# Designing a minibinder against a Paracoccaceae blue light sensor protein

The binder covered a largely helical patch on a blue light sensor protein from Paracoccaceae, where methionine, alanine and valine side chains form a nonpolar surface bordered by charged residues. All structures and binding effects described here were inferred by computation, not observed in experiments.

Target sequence: MTDPRLVPEGPRPAGQDASDLMTLSYRSVAQEDLSQPAIDGMVTKAQRFNASAGITGVLLHDGRYFLQILEGPLEQVTRLFSSISADTRHSEILPFAIRWLIRRRFDDWSMRLIGPMATRAVAADMAEIDGADPARIDRLATDVLAMLRR

Starting binder, 69 residues: DEFIERVLSHFPEEQREAVEKVARAAEEEAKRDPEIADQLEKVRKPEDPDFPEGFLRLIGALDEAERRR

Computed backbone of the complex, before any changes:
């Protein structure tokens, strides 16, 4: 049963089942003193799970916050977010921008960690990226996509 | 610096310090990395029709170089 707080907004694409593509973003407060090797290990595990679940996305970390944009089948993203919510390596987990998608934006990445310099350049205001301004997360996603395309 | 001012004018004030640091880092890395140098040269052209997307691609190239270290 899908958590009602996580029901995607907007027009649902054709094909009305749990395999329909959606996106979910969240921001959280990272555990104090979380080391870079610990973050890298988290990303490696996420890459394995996401690949098997048909999930793609990006992760940003500015030293204090995590911000993640996930894309995938509704059932799989919902299950993943439940696991993310239970992870003690972060707190104050705030999901937002939960929407149906027509097509993936980050199709090539089961999880791409954006480096600290790039994160500061595109998300210096991460503390204020919380869903109150829907256009802000759209701009962030656009900027990250531009960085990743060659 | 006309290039730096153009870059900064595209970003909100709260991002400008970080964006300037990235532009300076690209200039330094261009001395050692021909791929970065090529991308920086394209972005520096005042009539670049891909600006600011070209600058974002440059950030991405720097990010990839950092990741490989």
């Amino acid at each position: 049963m899908t958590d009602p707080r996580l029901v995607p907004e907007g027009p649902r694409p054709a094909g009305q089942d749990a395999s329909d593509l959606m996106t979910l973003s969240y921001r959280s407060v990272a555990q104090e003193d979380l080391s870079q090797p610990a973050i890298d290990g988290m990303v490696t595990k996420a890459q394995r799970f996401n690949a098997s679940a048909g999930i793609t996305g990006v992760l940003l970390h500015d030293g204090r916050y995590f911000l993640q944009i996930l894309e995938g089948p509704l059932e799989q993203v919902t299950r993943l977010f439940s696991s993310i919510s239970a992870d003690t390596r972060h707190s104050e987990i705030l999901p937002f921008a939960i929407r149906w998608l027509i097509r993936r934006r980050f199709d090539d990445w089961s999880m791409r960690l954006i480096g600290p310099m790039a994160t500061r350049a595109v998300a210096a205001d991460m503390a204020e990226i919380d869903g109150a301004d829907p256009a802000r997360i759209d701009r962030l996603a656009t900027d990250v996509l531009a960085m990743l395309r060659r | 610096d006309e290039f730096i001012e153009r870059v900064l004018s595209h970003f909100p004030e709260e991002q400008r310090e970080a964006v300037e640091k990235v532009a300076r880092a690209a200039e330094e890395e261009a001395k050692r990395d021909p791929e970065i140098a090529d991308q920086l040269e394209k972005v520096r052209k005042p009539e670049d029709p891909d600006f600011p997307e070209g600058f974002l691609r440059l950030i991405g190239a720097l990010d990839e170089a950092e990741r490989r270290r």

The binder met this surface with two helices. Helix 2 lay against target M117, R120, A121 and V122, while helix 4 ran from target A146 and M147 across A118 to R112. Each trial was compared with the reference, meaning the best design up to that point. Substitutions always refer to the binder.

## Helix 4 and the surface around target M147

The first trial was Q15W/L56V: a far worse binder, by prediction. Binder Q15 had hydrogen-bonded to the backbone of target A121 and V122, and binder L56 had rested against target D143, A146 and M147. The variant could not be placed reliably on the target. Tryptophan removes the glutamine amide and valine shortens the reach of position 56, so either could have been responsible.

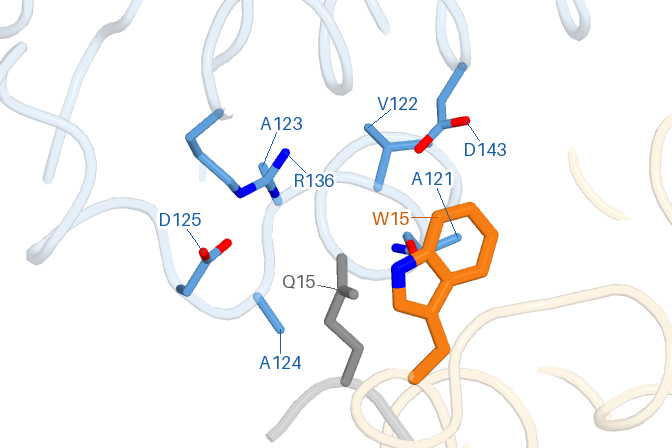
Q15W near target A121, V122 and D143, with the old side chain in gray, the new one in orange and target residues in blue. Dashes in these pictures mark polar contacts in a single prediction; the text counts only contacts that most of the models share.

After L56A, the binder was predicted to hold the target far more loosely than the reference did. No dependable binding arrangement emerged. This trial isolated position 56 and suggested that a methyl group was too small to fill the space leucine had occupied against target D143, A146 and M147.

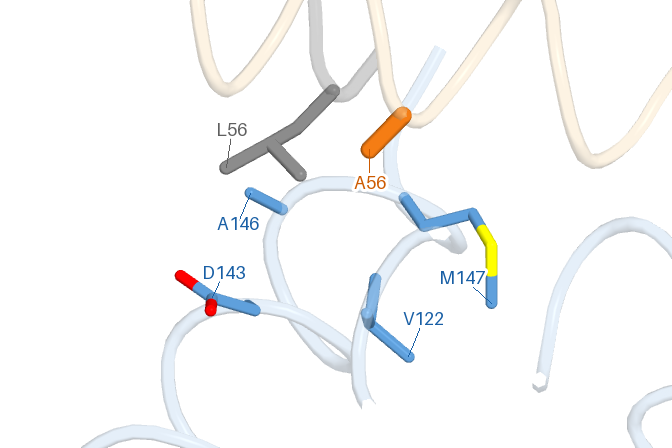
L56A beside target V122, D143, A146 and M147.

E53I/L56M appeared detrimental to modelled binding. Binder M56 kept the leucine's partners and also reached target V122, whereas I53 lost the glutamate's contact with target A146. A long, flexible nonpolar residue could evidently fit at position 56, but its extra contact did not make the pair an improvement.

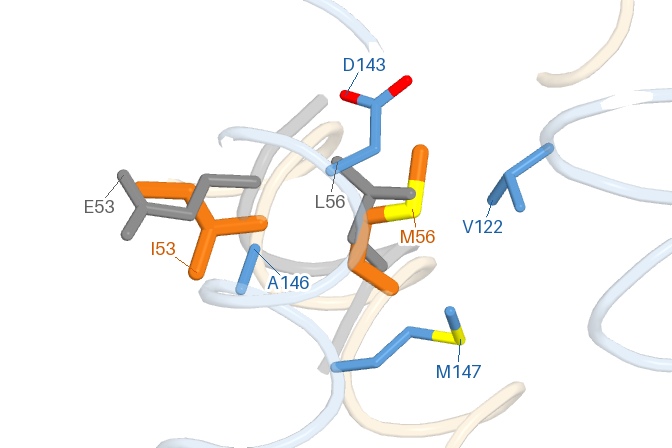
L56M and E53I with target V122, D143, A146 and M147.

I59V appeared to have essentially no effect on predicted binding. The smaller side chain stayed on target A118 and exchanged M147 for M117. Among other shifts, binder D63 lost its salt bridge to target R112 and gained a hydrogen bond to the backbone of target M117. The gains and losses may have balanced, and the starting design remained the reference.

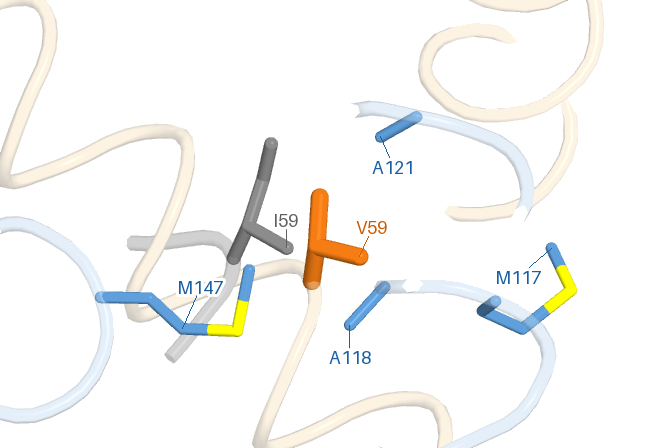
I59V among target M117, A118, A121 and M147.

Next came Q39H/L56V: a much worse binder in the calculations. Binder Q39, on helix 3, had only grazed target R150, and the variant had no trustworthy placement. Given the alanine result, shortening L56 was the likelier cause, although valine was never tested alone.

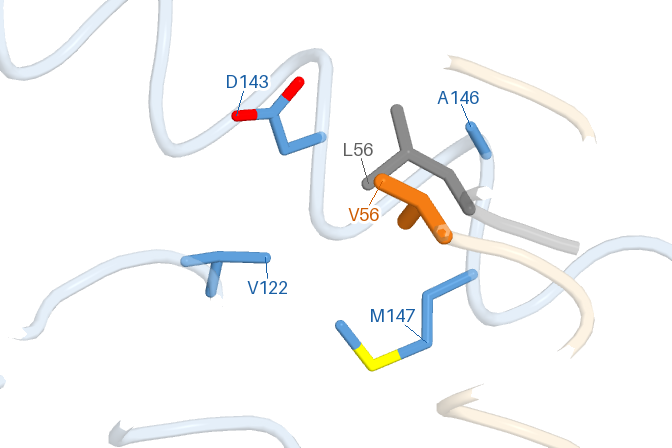
L56V facing target V122, D143, A146 and M147.

With E53I alone, the binder was expected to grip much more loosely than the reference. The glutamate had lain against target A146, and without it no convincing complex formed. This position may prefer a long side chain with a polar tip. The same substitution had done less harm alongside L56M, hinting that methionine partly compensated.

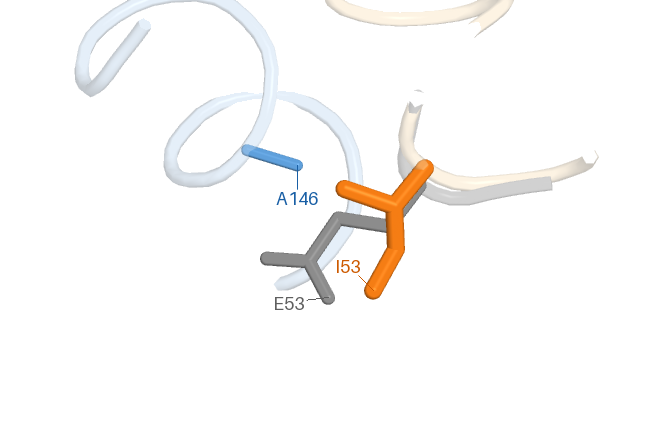
E53I next to target A146.

## The stretch toward target R112

F11W/V19F/I59M/D63F appeared highly detrimental to predicted binding. Binder F11 had made no lasting contact, but V19 had touched target A121, I59 had touched A118 and M147, and D63 had bonded to R112 and the G115 backbone. The variant's position was too uncertain to read new contacts. Crowding by aromatic rings and loss of the aspartate's polar bonds were both plausible causes.

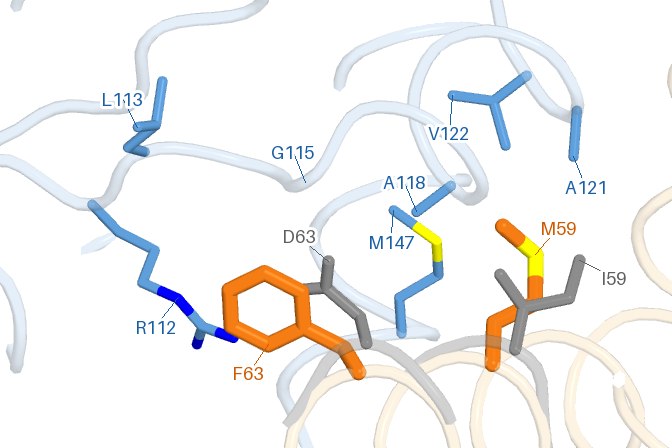
D63F and I59M, laid onto the earlier design's pose, near target R112, G115, A118 and M147.

L56I/G60S/E64Q/R67Q appeared to impair computed binding severely, leaving no reliable bound structure. It removed a possible repulsion between binder R67 and target R112, but also binder E64's salt bridge to that arginine. It further enlarged G60, which had skimmed target M147, and moved the branch point of side chain 56. These effects could not be separated.

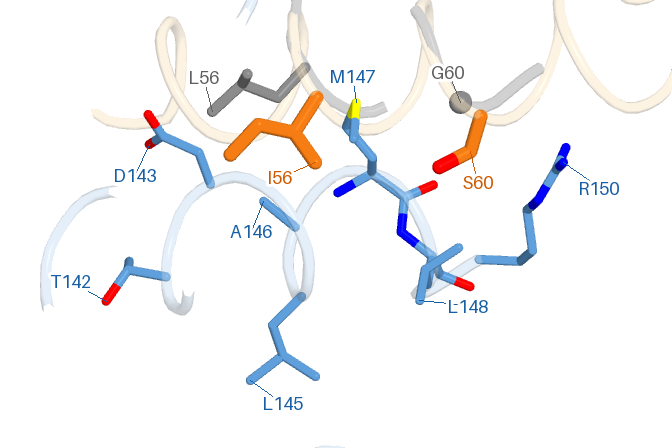
L56I and G60S, superimposed on the earlier design's pose, with target D143, A146, M147 and L148.

G60L gave a worse predicted binder. Leucine made fuller contact with target M147 than glycine had, but binder L56 lost target A146 and binder D63 traded its R112 salt bridge for other contacts. The added bulk may have shifted helix 4, though the contacts did not pinpoint the cost. The starting design was still the reference.

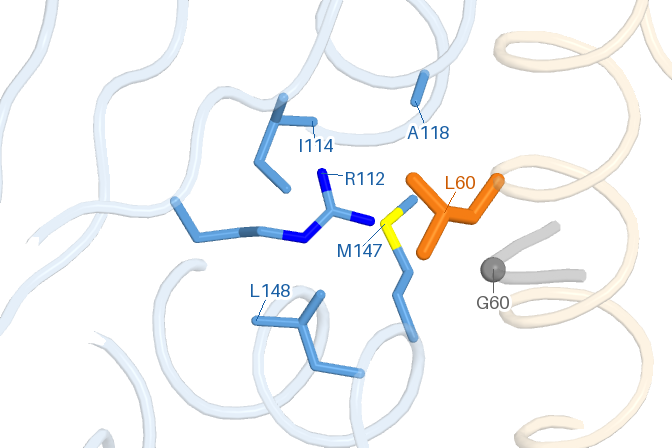
G60L near target R112, A118 and M147.

## Helix 2, its helix 4 neighbours and the periphery

After E27L, the binder was predicted to hold on more tightly than the reference, and the substitution was carried forward. Neither residue at this helix 2 position made steady contact with the target, and binder Q15 actually lost its hydrogen bond to target V122. The contacts therefore did not explain the gain. Leucine favors helices and may have stabilized the binder's own fold.

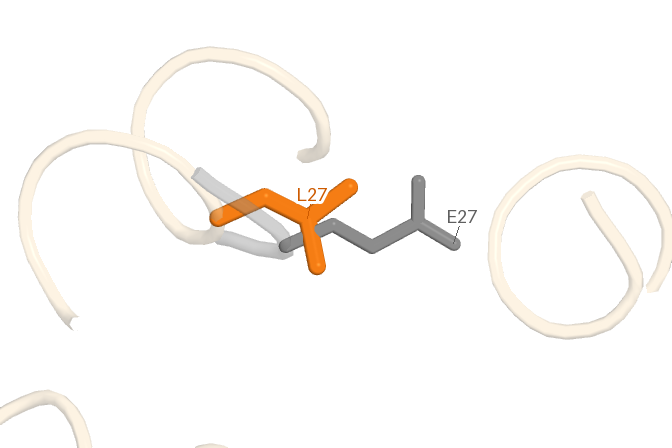
E27L, with no target residue close enough to be drawn.

E35D/Q39R/L62V/E66D appeared harmful to modelled binding. Positions 35 and 39 had no persistent target contact before or after. Binder L62 had leaned on target M117 and E66 had brushed it, but neither shorter replacement held that contact. Binder Q15 also lost its bond to target A121. Uncovering M117 may have mattered, as may the weaker helix preference of valine and aspartate.

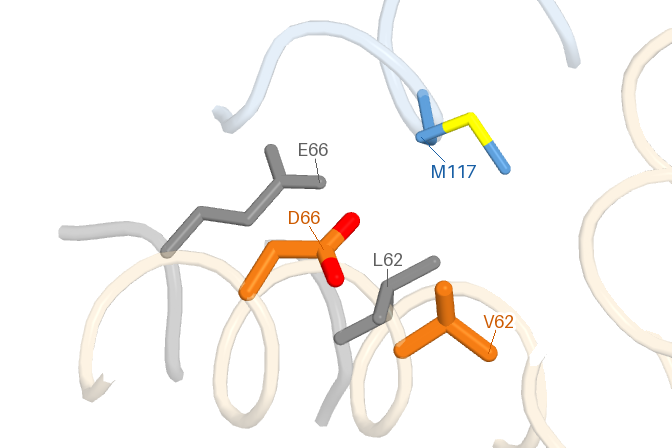
L62V and E66D beside target M117.

Q15R/P46A/I59V/G60N appeared to improve predicted binding, and all four substitutions joined E27L in the reference. Binder R15 kept the hydrogen bond to the target A121 backbone, lay along V122 and A124, and formed a salt bridge with D143. Arginine suits such a site because its long stem can cover nonpolar residues while its tip reaches an acid. Binder N60 met target M147, V59 sat on target M117 and A118, and A46 made no steady contact.

The new salt bridge was an attractive explanation, but no trial isolated it. Binder L56 again lost target A146 and D63 again lost its bridge to target R112, so those losses alone probably did not explain the G60L result.

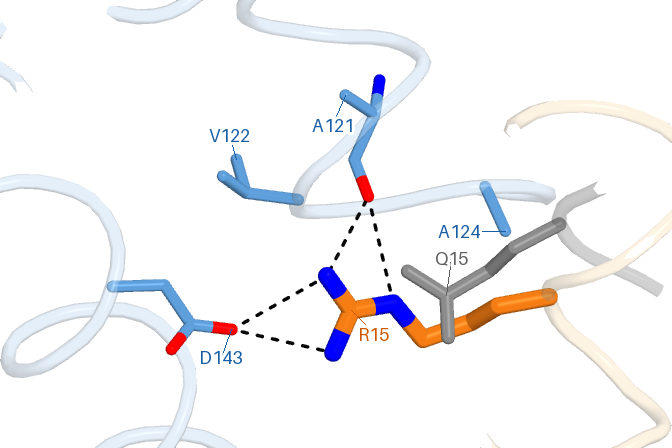
Q15R with target A121, V122, A124 and D143.

D1S brought no real change in computed binding and was not kept. The binder's first residue had no stable target contact as either aspartate or serine, which fitted that outcome.

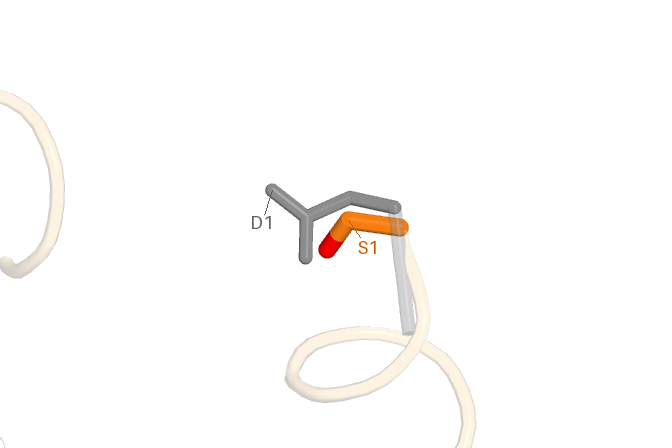
D1S, with no target residue near enough to show.

## Contacts with target M117 and A146

After V22A/E53R, the binder was expected to hold the target more tightly than the reference, and both substitutions were kept. Binder A22 still touched target M117, while A18 and A25 settled against target R120 and M117 respectively, perhaps because the smaller residue let helix 2 reseat. Contacts with target A124 were lost, and binder L56 reached target V122.

Binder R53 retained the contact with target A146 but gave up a salt bridge that E53 had made with target R149 in the reference. A negative charge was thus apparently unnecessary here, although the gain could not be assigned to either substitution.

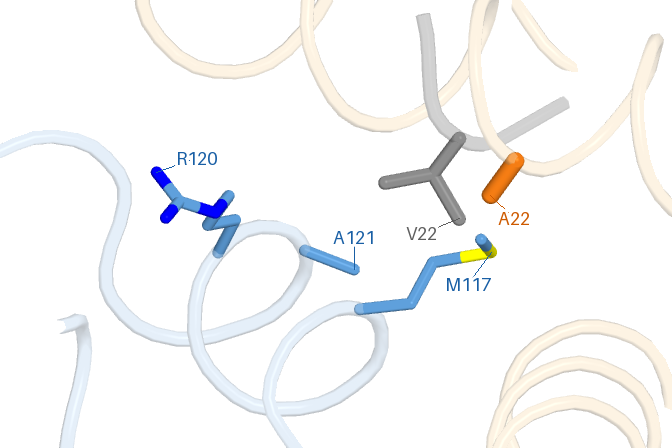
V22A near target M117, R120 and A121.

R53A/R57P appeared detrimental to predicted binding. Binder A53 scarcely reached target A146. P57 stayed against target M147 but lost the arginine's hydrogen bond to the target R149 backbone. Proline also lacks the backbone NH that helps hold a helix together, so distortion of helix 4 may have added to the lost contacts.

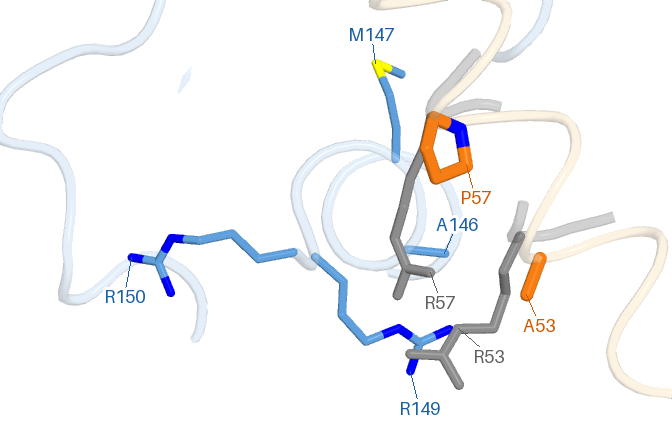
R57P and R53A beside target A146, M147, R149 and R150.

E14Q/L56E/V59W/R67H appeared to weaken modelled binding greatly, and no credible complex was found. Binder E14 had only brushed target A124, whereas R67 had formed a salt bridge with target D40. L56E put an acid where leucine had met target V122, M147 and the acidic D143, and V59W put a large ring where valine had fitted against target M117 and A118. Repulsion, crowding and the loss of R67 could all have contributed.

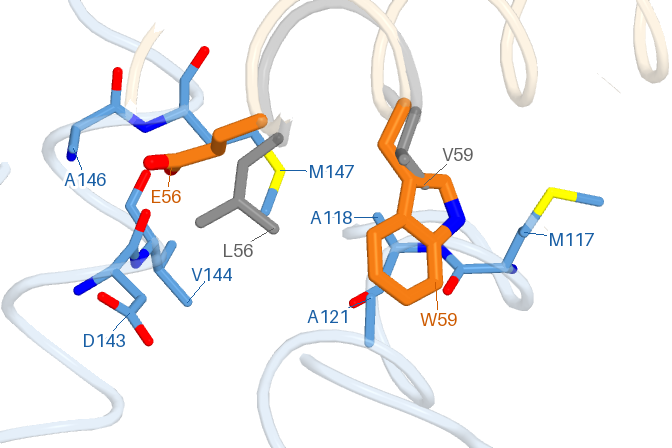
L56E and V59W, overlaid on the earlier design's pose, with target M117, A118, D143 and M147.

## The interface as a whole

The best design came from the V22A/E53R trial and carried Q15R/V22A/E27L/P46A/E53R/I59V/G60N. It was predicted to bind far better than the starting design, and its interface was modelled with confidence.

Final sequence: DEFIERVLSHFPEERREAVEKAARAALEEAKRDPEIADQLEKVRKAEDPDFPRGFLRLVNALDEAERRR

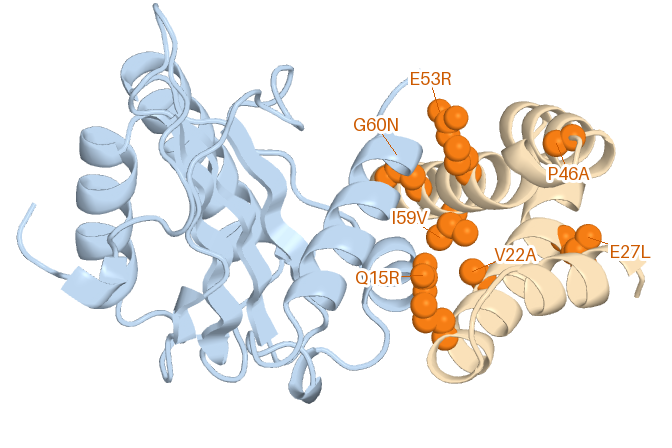
The whole final complex, with the target in pale blue, the binder in pale orange and side chains that differ from the start as orange spheres.

The predictions favored a nonpolar centre built from modestly sized side chains. Leucine at binder position 56 covered target V122, D143 and M147, valine or isoleucine at 59 sat on target A118, and L62 covered target M117. On helix 2, the small residues A18, V19, A22 and A25 lay against target M117, R120 and A121. Away from the interface, leucine was preferred to glutamate at 27.

Around that centre, the favored design used polar side chains. Binder R15 reached target D143 and the A121 backbone, R53 lay on target A146, and R57 and N60 met target M147. Binder D63 bonded to the target backbone at M117 and A118, while E64 and R67 paired with target R112 and D40.

The clearest things to avoid were alanine at 56, isoleucine at 53 and leucine at 60, each of which lowered predicted binding by itself. With less certainty, because they came in combinations, the predictions also argued against beta-branched or acidic residues at 56, aromatics at 15, 19, 59 or 63, a shorter side chain at 62, and proline within helix 4.